# Editing a nanobody against a Devosia gene transfer agent protein

The target is a gene transfer agent family protein from Devosia, or possibly one domain of it.

Target sequence: MHNAFFGDRERDFSLTPHLIPELEKLTGKEIAAIIEGTRRMGYAEMVHAVRLGLIGAGAHPQEAAELVQTYVEAHPLGELHLLALNILTDLWTGTSEGVTDEVAA

The binder is a nanobody whose starting sequence is: QVQLVESGGGLVQAGGSLRLSCAASGRLPLNYVVGWFRQAPGKEREFVAAILLLWDVAYYADSVKGRFTISRDNAKNTVYLQMNSLKPEDTAVYYCAAGRLSLTVTREEEYSYWGQGTQVTVSS

Modelled complex:
Amino acid sequence: MHNAFFGDRERDFSLTPHLIPELEKLTGKEIAAIIEGTRRMGYAEMVHAVRLGLIGAGAHPQEAAELVQTYVEAHPLGELHLLALNILTDLWTGTSEGVTDEVAA
Amino acid sequence: QVQLVESGGGLVQAGGSLRLSCAASGRLPLNYVVGWFRQAPGKEREFVAAILLLWDVAYYADSVKGRFTISRDNAKNTVYLQMNSLKPEDTAVYYCAAGRLSLTVTREEEYSYWGQGTQVTVSS
């Protein structure tokens, strides 16, 4: 789960594995293609990852859609990109808190 | 735990190029970001560029976009900053830093490991 100032307050984002089927449905692509598309700054991939991140953290679907639409109209695409990658990093790694972290000593 | 060592700094004339290297003493976790910051005399340290290790995605400060390129070599556990079209205002000590990926790459407090810095001086 990530927290960021988004719209008018700090909000949580949690794209969990059970939301992968919905993400695939919305994009028309398999998860591997969505990940690659997000890395390459694919607009649909970024928007849907962020929106489902909001929904997964408890936002109502219509509110999430409106928040993302407002955000993309007011912010550089690079900011949306970094946010989407943070959300997908949690999905890919399972947690940011080190169950599989490799730390050099 | 992890030590970062910068190299490649030096004196160069305006319009010239330098490549900085940041070698890590061990493998950084894939959920880490490696960033470059710089500090000119009498100024606050500022963000230059970062690369996300898992995604191989780069971010740049506006002042260096199109001139600087950050990249990495997984086999050597090393991150590079290629600096082209250098200007006198690029003169600074350049620091390599590493930290867990967060919702920003530009904030110093998000980086847990820091190198000693390498001086870059651009003469006019």

The target site is mostly helical, with hydrophobic I35, L82, L85, L88 and W92 among polar R39, H81, N86, T89 and T93. It also includes the strand residues H2, N3 and A4. Numbering runs sequentially along each chain rather than following an antibody scheme.

All structures and binding outcomes here are computed predictions, not measurements. Each mutant is compared with the baseline, the best design so far. The first baseline is the starting nanobody, which the model cannot place reliably on the target.

## 1. T104S and T106S

With T104S and T106S in CDR3, predicted affinity increases greatly. The nanobody now settles on the target, with its S104 against target E79 and its S106 making no lasting contact. Each edit removes a methyl group, which may ease the loop's fit, although their effects cannot be separated. Both enter the baseline.

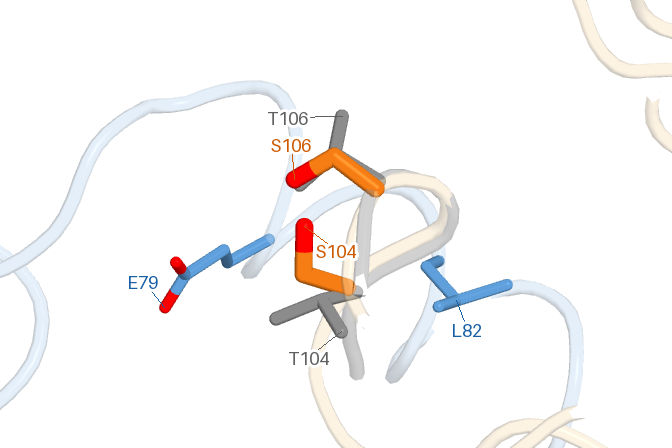
T104S and T106S near target E79 and L82, with the old binder laid onto the new pose, old side chains gray, new ones orange and target residues blue. These views use one predicted model apiece and draw its polar contacts as dashes; the discussion ignores those that don't recur across predictions.

## 2. L52P and L54F

The CDR2 pair L52P and L54F is strongly disfavored by the calculation. In the baseline, L52 rests on target L82 and L85, and L54 on target T89 and W92. The mutant has no dependable binding arrangement. Proline restricts the backbone and could distort the loop, but phenylalanine may also contribute.

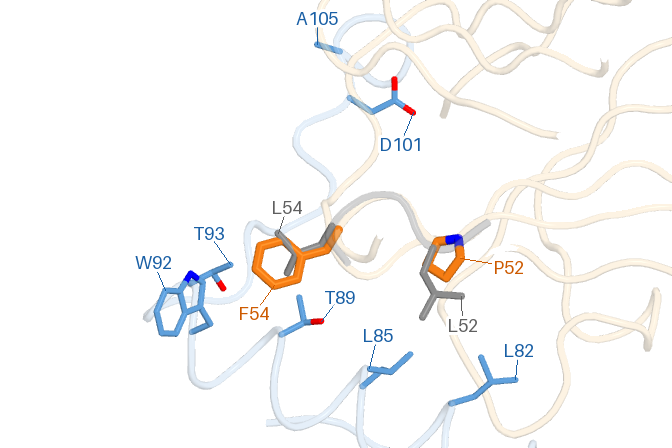
L52P and L54F with target L82, L85, T89 and W92.

## 3. L52T and R100L

L52T with R100L makes the nanobody much less likely to bind, by the model, and no convincing complex forms. Threonine offers less hydrophobic surface to target L82 and L85. In CDR3, leucine cannot reproduce the hydrogen bond from R100 to target H2 or its salt bridges with target D90 and E97. Either loss could matter.

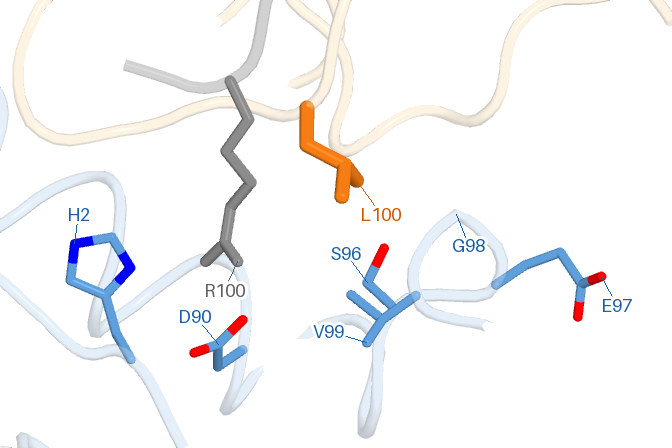
R100L with target H2, D90 and E97.

## 4. L30H and S104L

Predicted affinity decreases sharply with L30H and S104L. CDR1 position 30 loses a faint contact with target V103, while position 104 leaves target E79 and only grazes L82. The nanobody shifts, gaining CDR3 contacts but losing the packing of W55 on target T89 and W92, and of Y59 on target H81. These CDR2 losses may outweigh the gains.

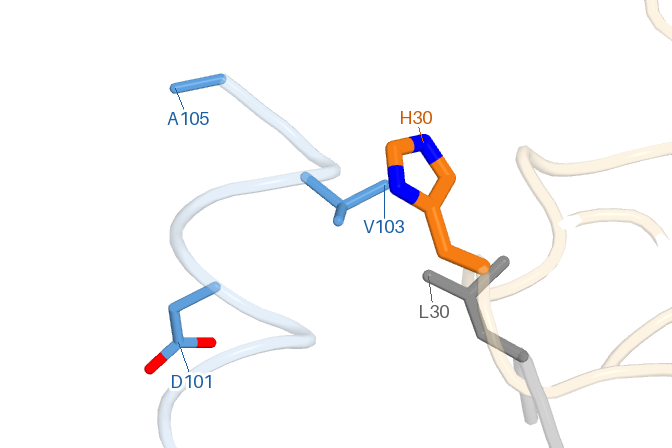
L30H with target D101, V103 and A105.

## 5. V57M and Y59R

The calculation disfavors V57M with Y59R. Methionine preserves valine's contacts with target R39 and L85. Arginine, however, only brushes target H81 and L82, where tyrosine hydrogen-bonds to the histidine and to the leucine's backbone. Binder L52 also loses its packing. Despite new CDR3 contacts, the missing tyrosine interactions appear costly.

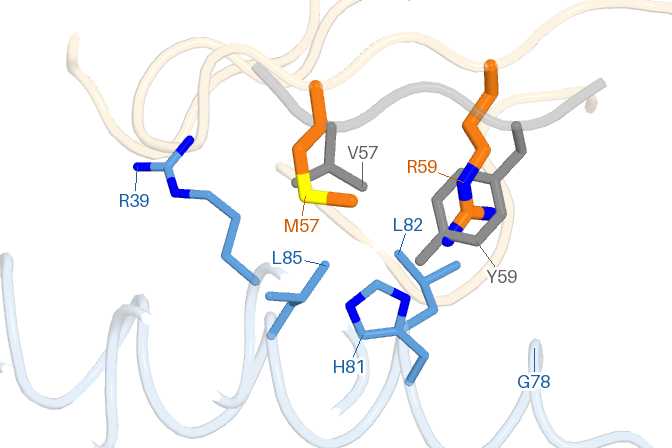
V57M and Y59R with target R39, H81, L82 and L85.

## 6. Y59N and R100N

A mutant carrying Y59N and R100N is less likely to bind, by the model. Neither asparagine holds a steady contact, so the links from these positions to target H81, L82, H2, D90 and E97 disappear. Binder L103 also leaves target F5. Asparagine can form hydrogen bonds, but is probably too short to reach these partners.

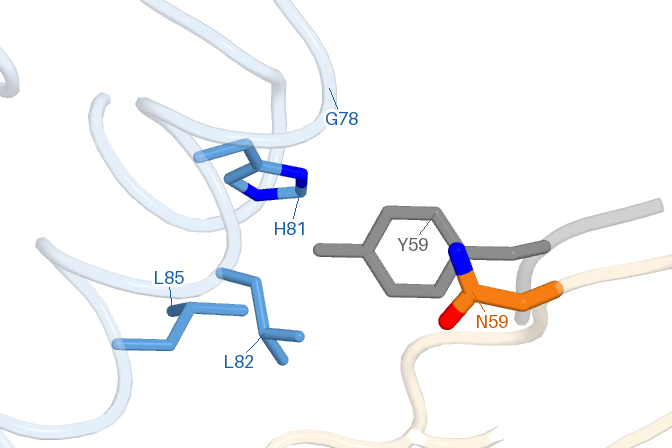
Y59N with target G78, H81, L82 and L85.

## 7. W55L and L103G

W55L and L103G together cause a large decrease in predicted affinity. Baseline W55 spans target I35, R39, L85, L88, T89 and W92 and adds hydrogen bonds, while L103 lies against target F5. The mutant cannot be placed with confidence. Leucine's smaller surface and glycine's flexibility are both plausible causes.

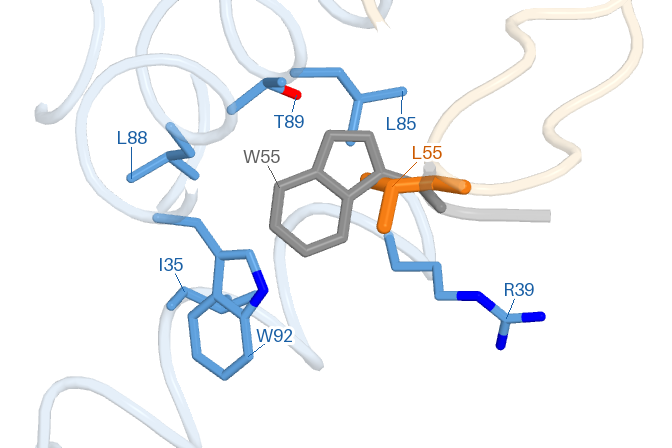
W55L with target I35, R39, L85, L88, T89 and W92.

## 8. L54Y and V105I

The combination of L54Y and V105I is heavily disfavored by the calculation. Position 54 trades target T89 for T93 and gains a hydrogen bond to W92, while position 105 loosens its hold on target L82. Binder W55 no longer packs against target T89 and W92, nor Y59 against target H81. An added hydrogen bond apparently cannot repay disrupted packing nearby.

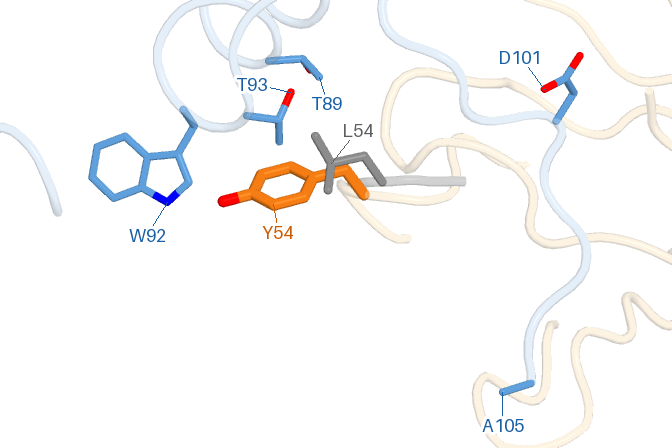
L54Y with target T89, W92 and T93.

## 9. R100W and S104A

With R100W and S104A, the model rates binding far less likely and finds no reliable pose. Tryptophan lacks the charge that pairs R100 with target D90 and E97, and alanine removes a hydroxyl from the residue beside target E79. The share of each edit in the decline is unknown.

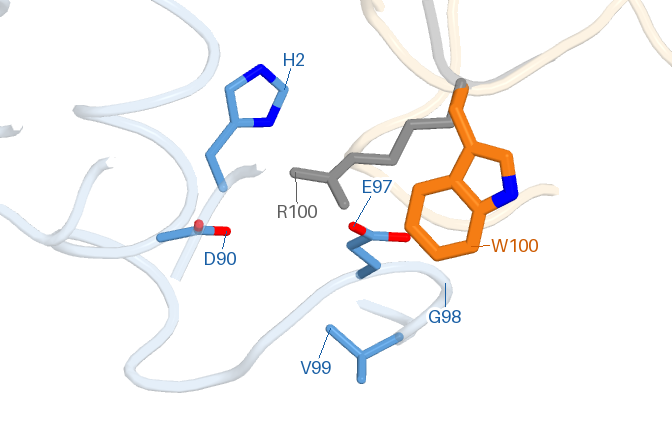
R100W with target H2, D90 and E97, the mutant laid onto the earlier design's pose.

## 10. Y59W and S102R

Y59W and S102R decrease predicted affinity. Tryptophan rests on target L85, giving up tyrosine's hydrogen bonds to target H81 and the L82 backbone. Position 102 exchanges packing on target A4 for a salt bridge with E10. The nanobody moves, and its L52, L103 and S104 lose contacts, suggesting that the new charge pair does not offset a poorer overall fit.

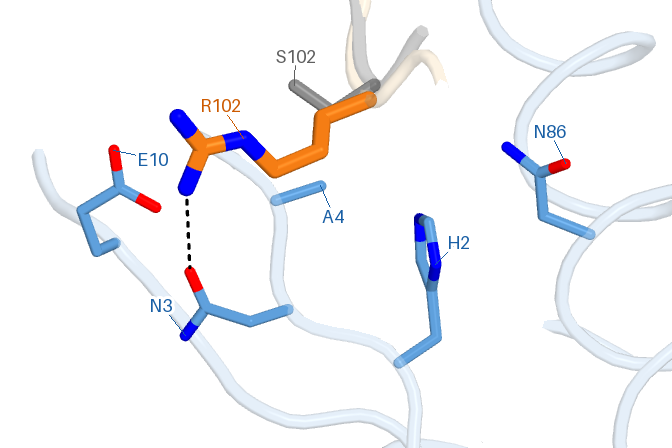
S102R with target A4, E10 and N86.

## 11. N31F and V105M

N31F paired with V105M is disfavored by the calculation. In CDR1, phenylalanine replaces glancing contacts at target T89 and E97 with packing on T93 and T95. Methionine retains valine's contact with target L82. The pose changes, however, and the likely cost is in CDR2: L52 leaves target L82 and L85, and W55 loses its hydrogen bond to the target L85 backbone.

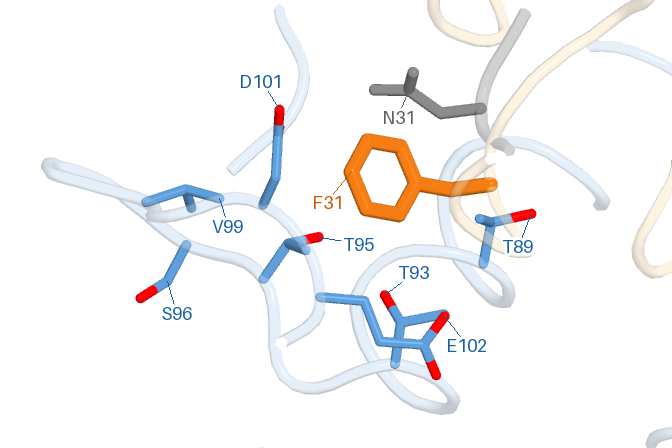
N31F with target T89, T93 and T95.

## 12. L103N and R107T

L103N and R107T make the nanobody more likely to bind, by the model. Where leucine leans on target F5, asparagine hydrogen-bonds to target H2 and the N3 backbone and packs against A4. Its amide seems well suited to this strand. Position 107 has no steady contact before or after, though an indirect effect remains possible.

The pose adjusts: L101 packs against target N86 and T89, and the backbone hydrogen bond to N86 passes from binder L101 to S102. Meanwhile, S102 and S104 lose their packing on target A4 and E79, respectively. Both edits join the baseline.

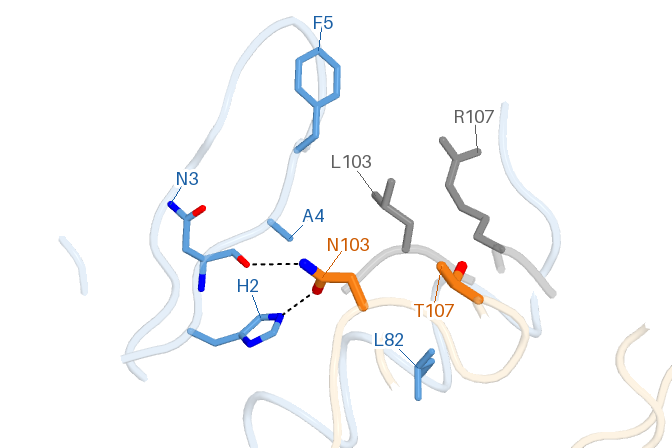
L103N and R107T with target H2, N3, A4 and F5.

## 13. W55L and S112D

Predicted affinity falls steeply with W55L and S112D. Leucine keeps the contacts with target I35 and R39 but loses those with L85, L88, T89 and W92. The nanobody shifts, undoing the packing of its L101. Since position 112 makes no stable contact in either form, the missing tryptophan ring is the likelier cause.

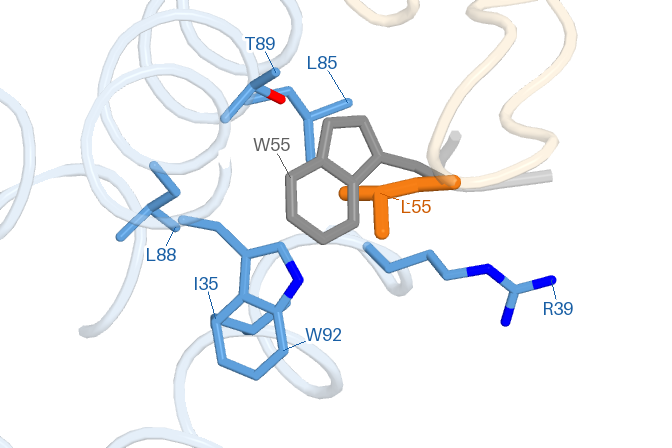
W55L with target I35, R39, L85, L88, T89 and W92.

## 14. P29S and L54F

P29S and L54F leave predicted affinity essentially unchanged. Serine gains only a light touch on target S96. Phenylalanine keeps target W92 and trades T89 for I35 and T93, but binder W55 loses packing on target T89 and W92, and L52 on target L85. Gains and losses seem to cancel, and the baseline stands.

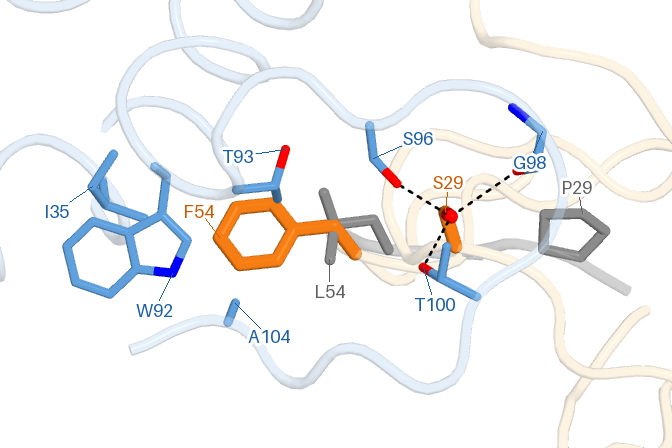
P29S and L54F with target I35, W92, T93 and S96.

## 15. D56F and L101H

The calculation neither favors nor disfavors D56F with L101H. Position 56 merely skims target R39 with either side chain. Histidine keeps leucine's packing on target N86 and T89 and, in a shifted pose, adds hydrogen bonds to N86 and D90. The cost of removing water from these polar groups may offset the new bonds. Neither edit is retained.

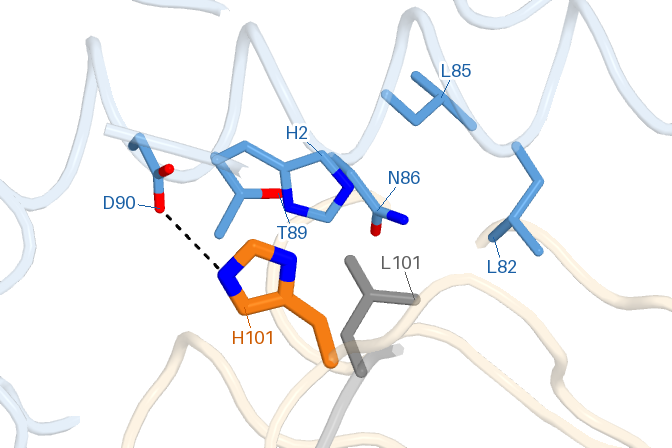
L101H with target N86, T89 and D90.

## 16. Y59H and R100N

Y59H with R100N lowers the modelled likelihood of binding. Histidine retains packing and a hydrogen bond at target H81 and adds G78, but loses tyrosine's interactions with L82. The pose shifts, and binder L101 loses its packing. R100 has no steady contact in this baseline, nor does its replacement, so position 59 offers the more direct explanation.

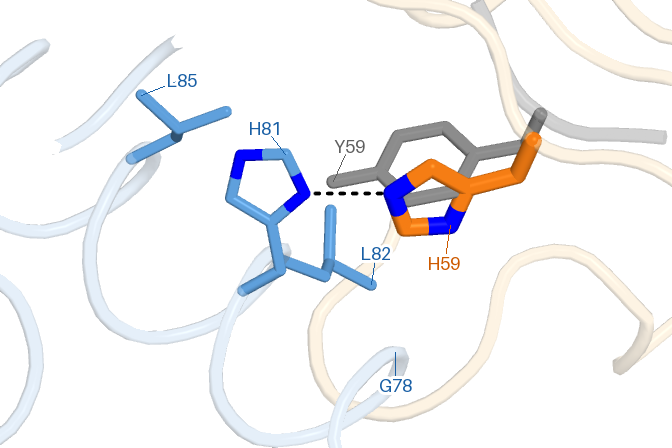
Y59H with target G78, H81, L82 and L85.

## The resulting design

The best design is mutant 12, carrying L103N, T104S, T106S and R107T. The calculation strongly favors it over the start, although confidence in its predicted interface is only moderate.

Final sequence: QVQLVESGGGLVQAGGSLRLSCAASGRLPLNYVVGWFRQAPGKEREFVAAILLLWDVAYYADSVKGRFTISRDNAKNTVYLQMNSLKPEDTAVYYCAAGRLSNSVSTEEEYSYWGQGTQVTVSS

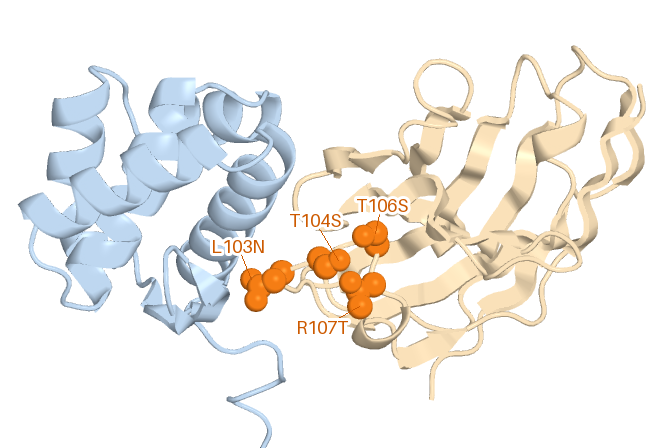
The final complex, with the target pale blue, the binder pale orange and side chains that differ from the start as orange spheres.

## What the target wants from a binder

The predictions favor a hydrophobic CDR2 against the target helices. Tryptophan at 55 makes the broadest contact, supported by aliphatic L52, L54 and V57. Tyrosine at 59 engages both target H81 and the L82 backbone, a combination that no tested replacement reproduces.

In CDR3, they favor a small hydrogen-bonding side chain at 103 facing the target strand, with serines at 104 and 106. Binder L101 and the S102 backbone hold target N86, while V105 covers target L82. Phenylalanine at 54 and histidine at 101 appear tolerated without clear benefit.

The calculations argue against shrinking W55, replacing Y59 or L52, and gaining contacts at the expense of CDR2 packing. Every mutant lacking R100 is also disfavored, although its salt bridges are absent from the final pose. Because all edits come in pairs, these preferences for individual positions remain inferences.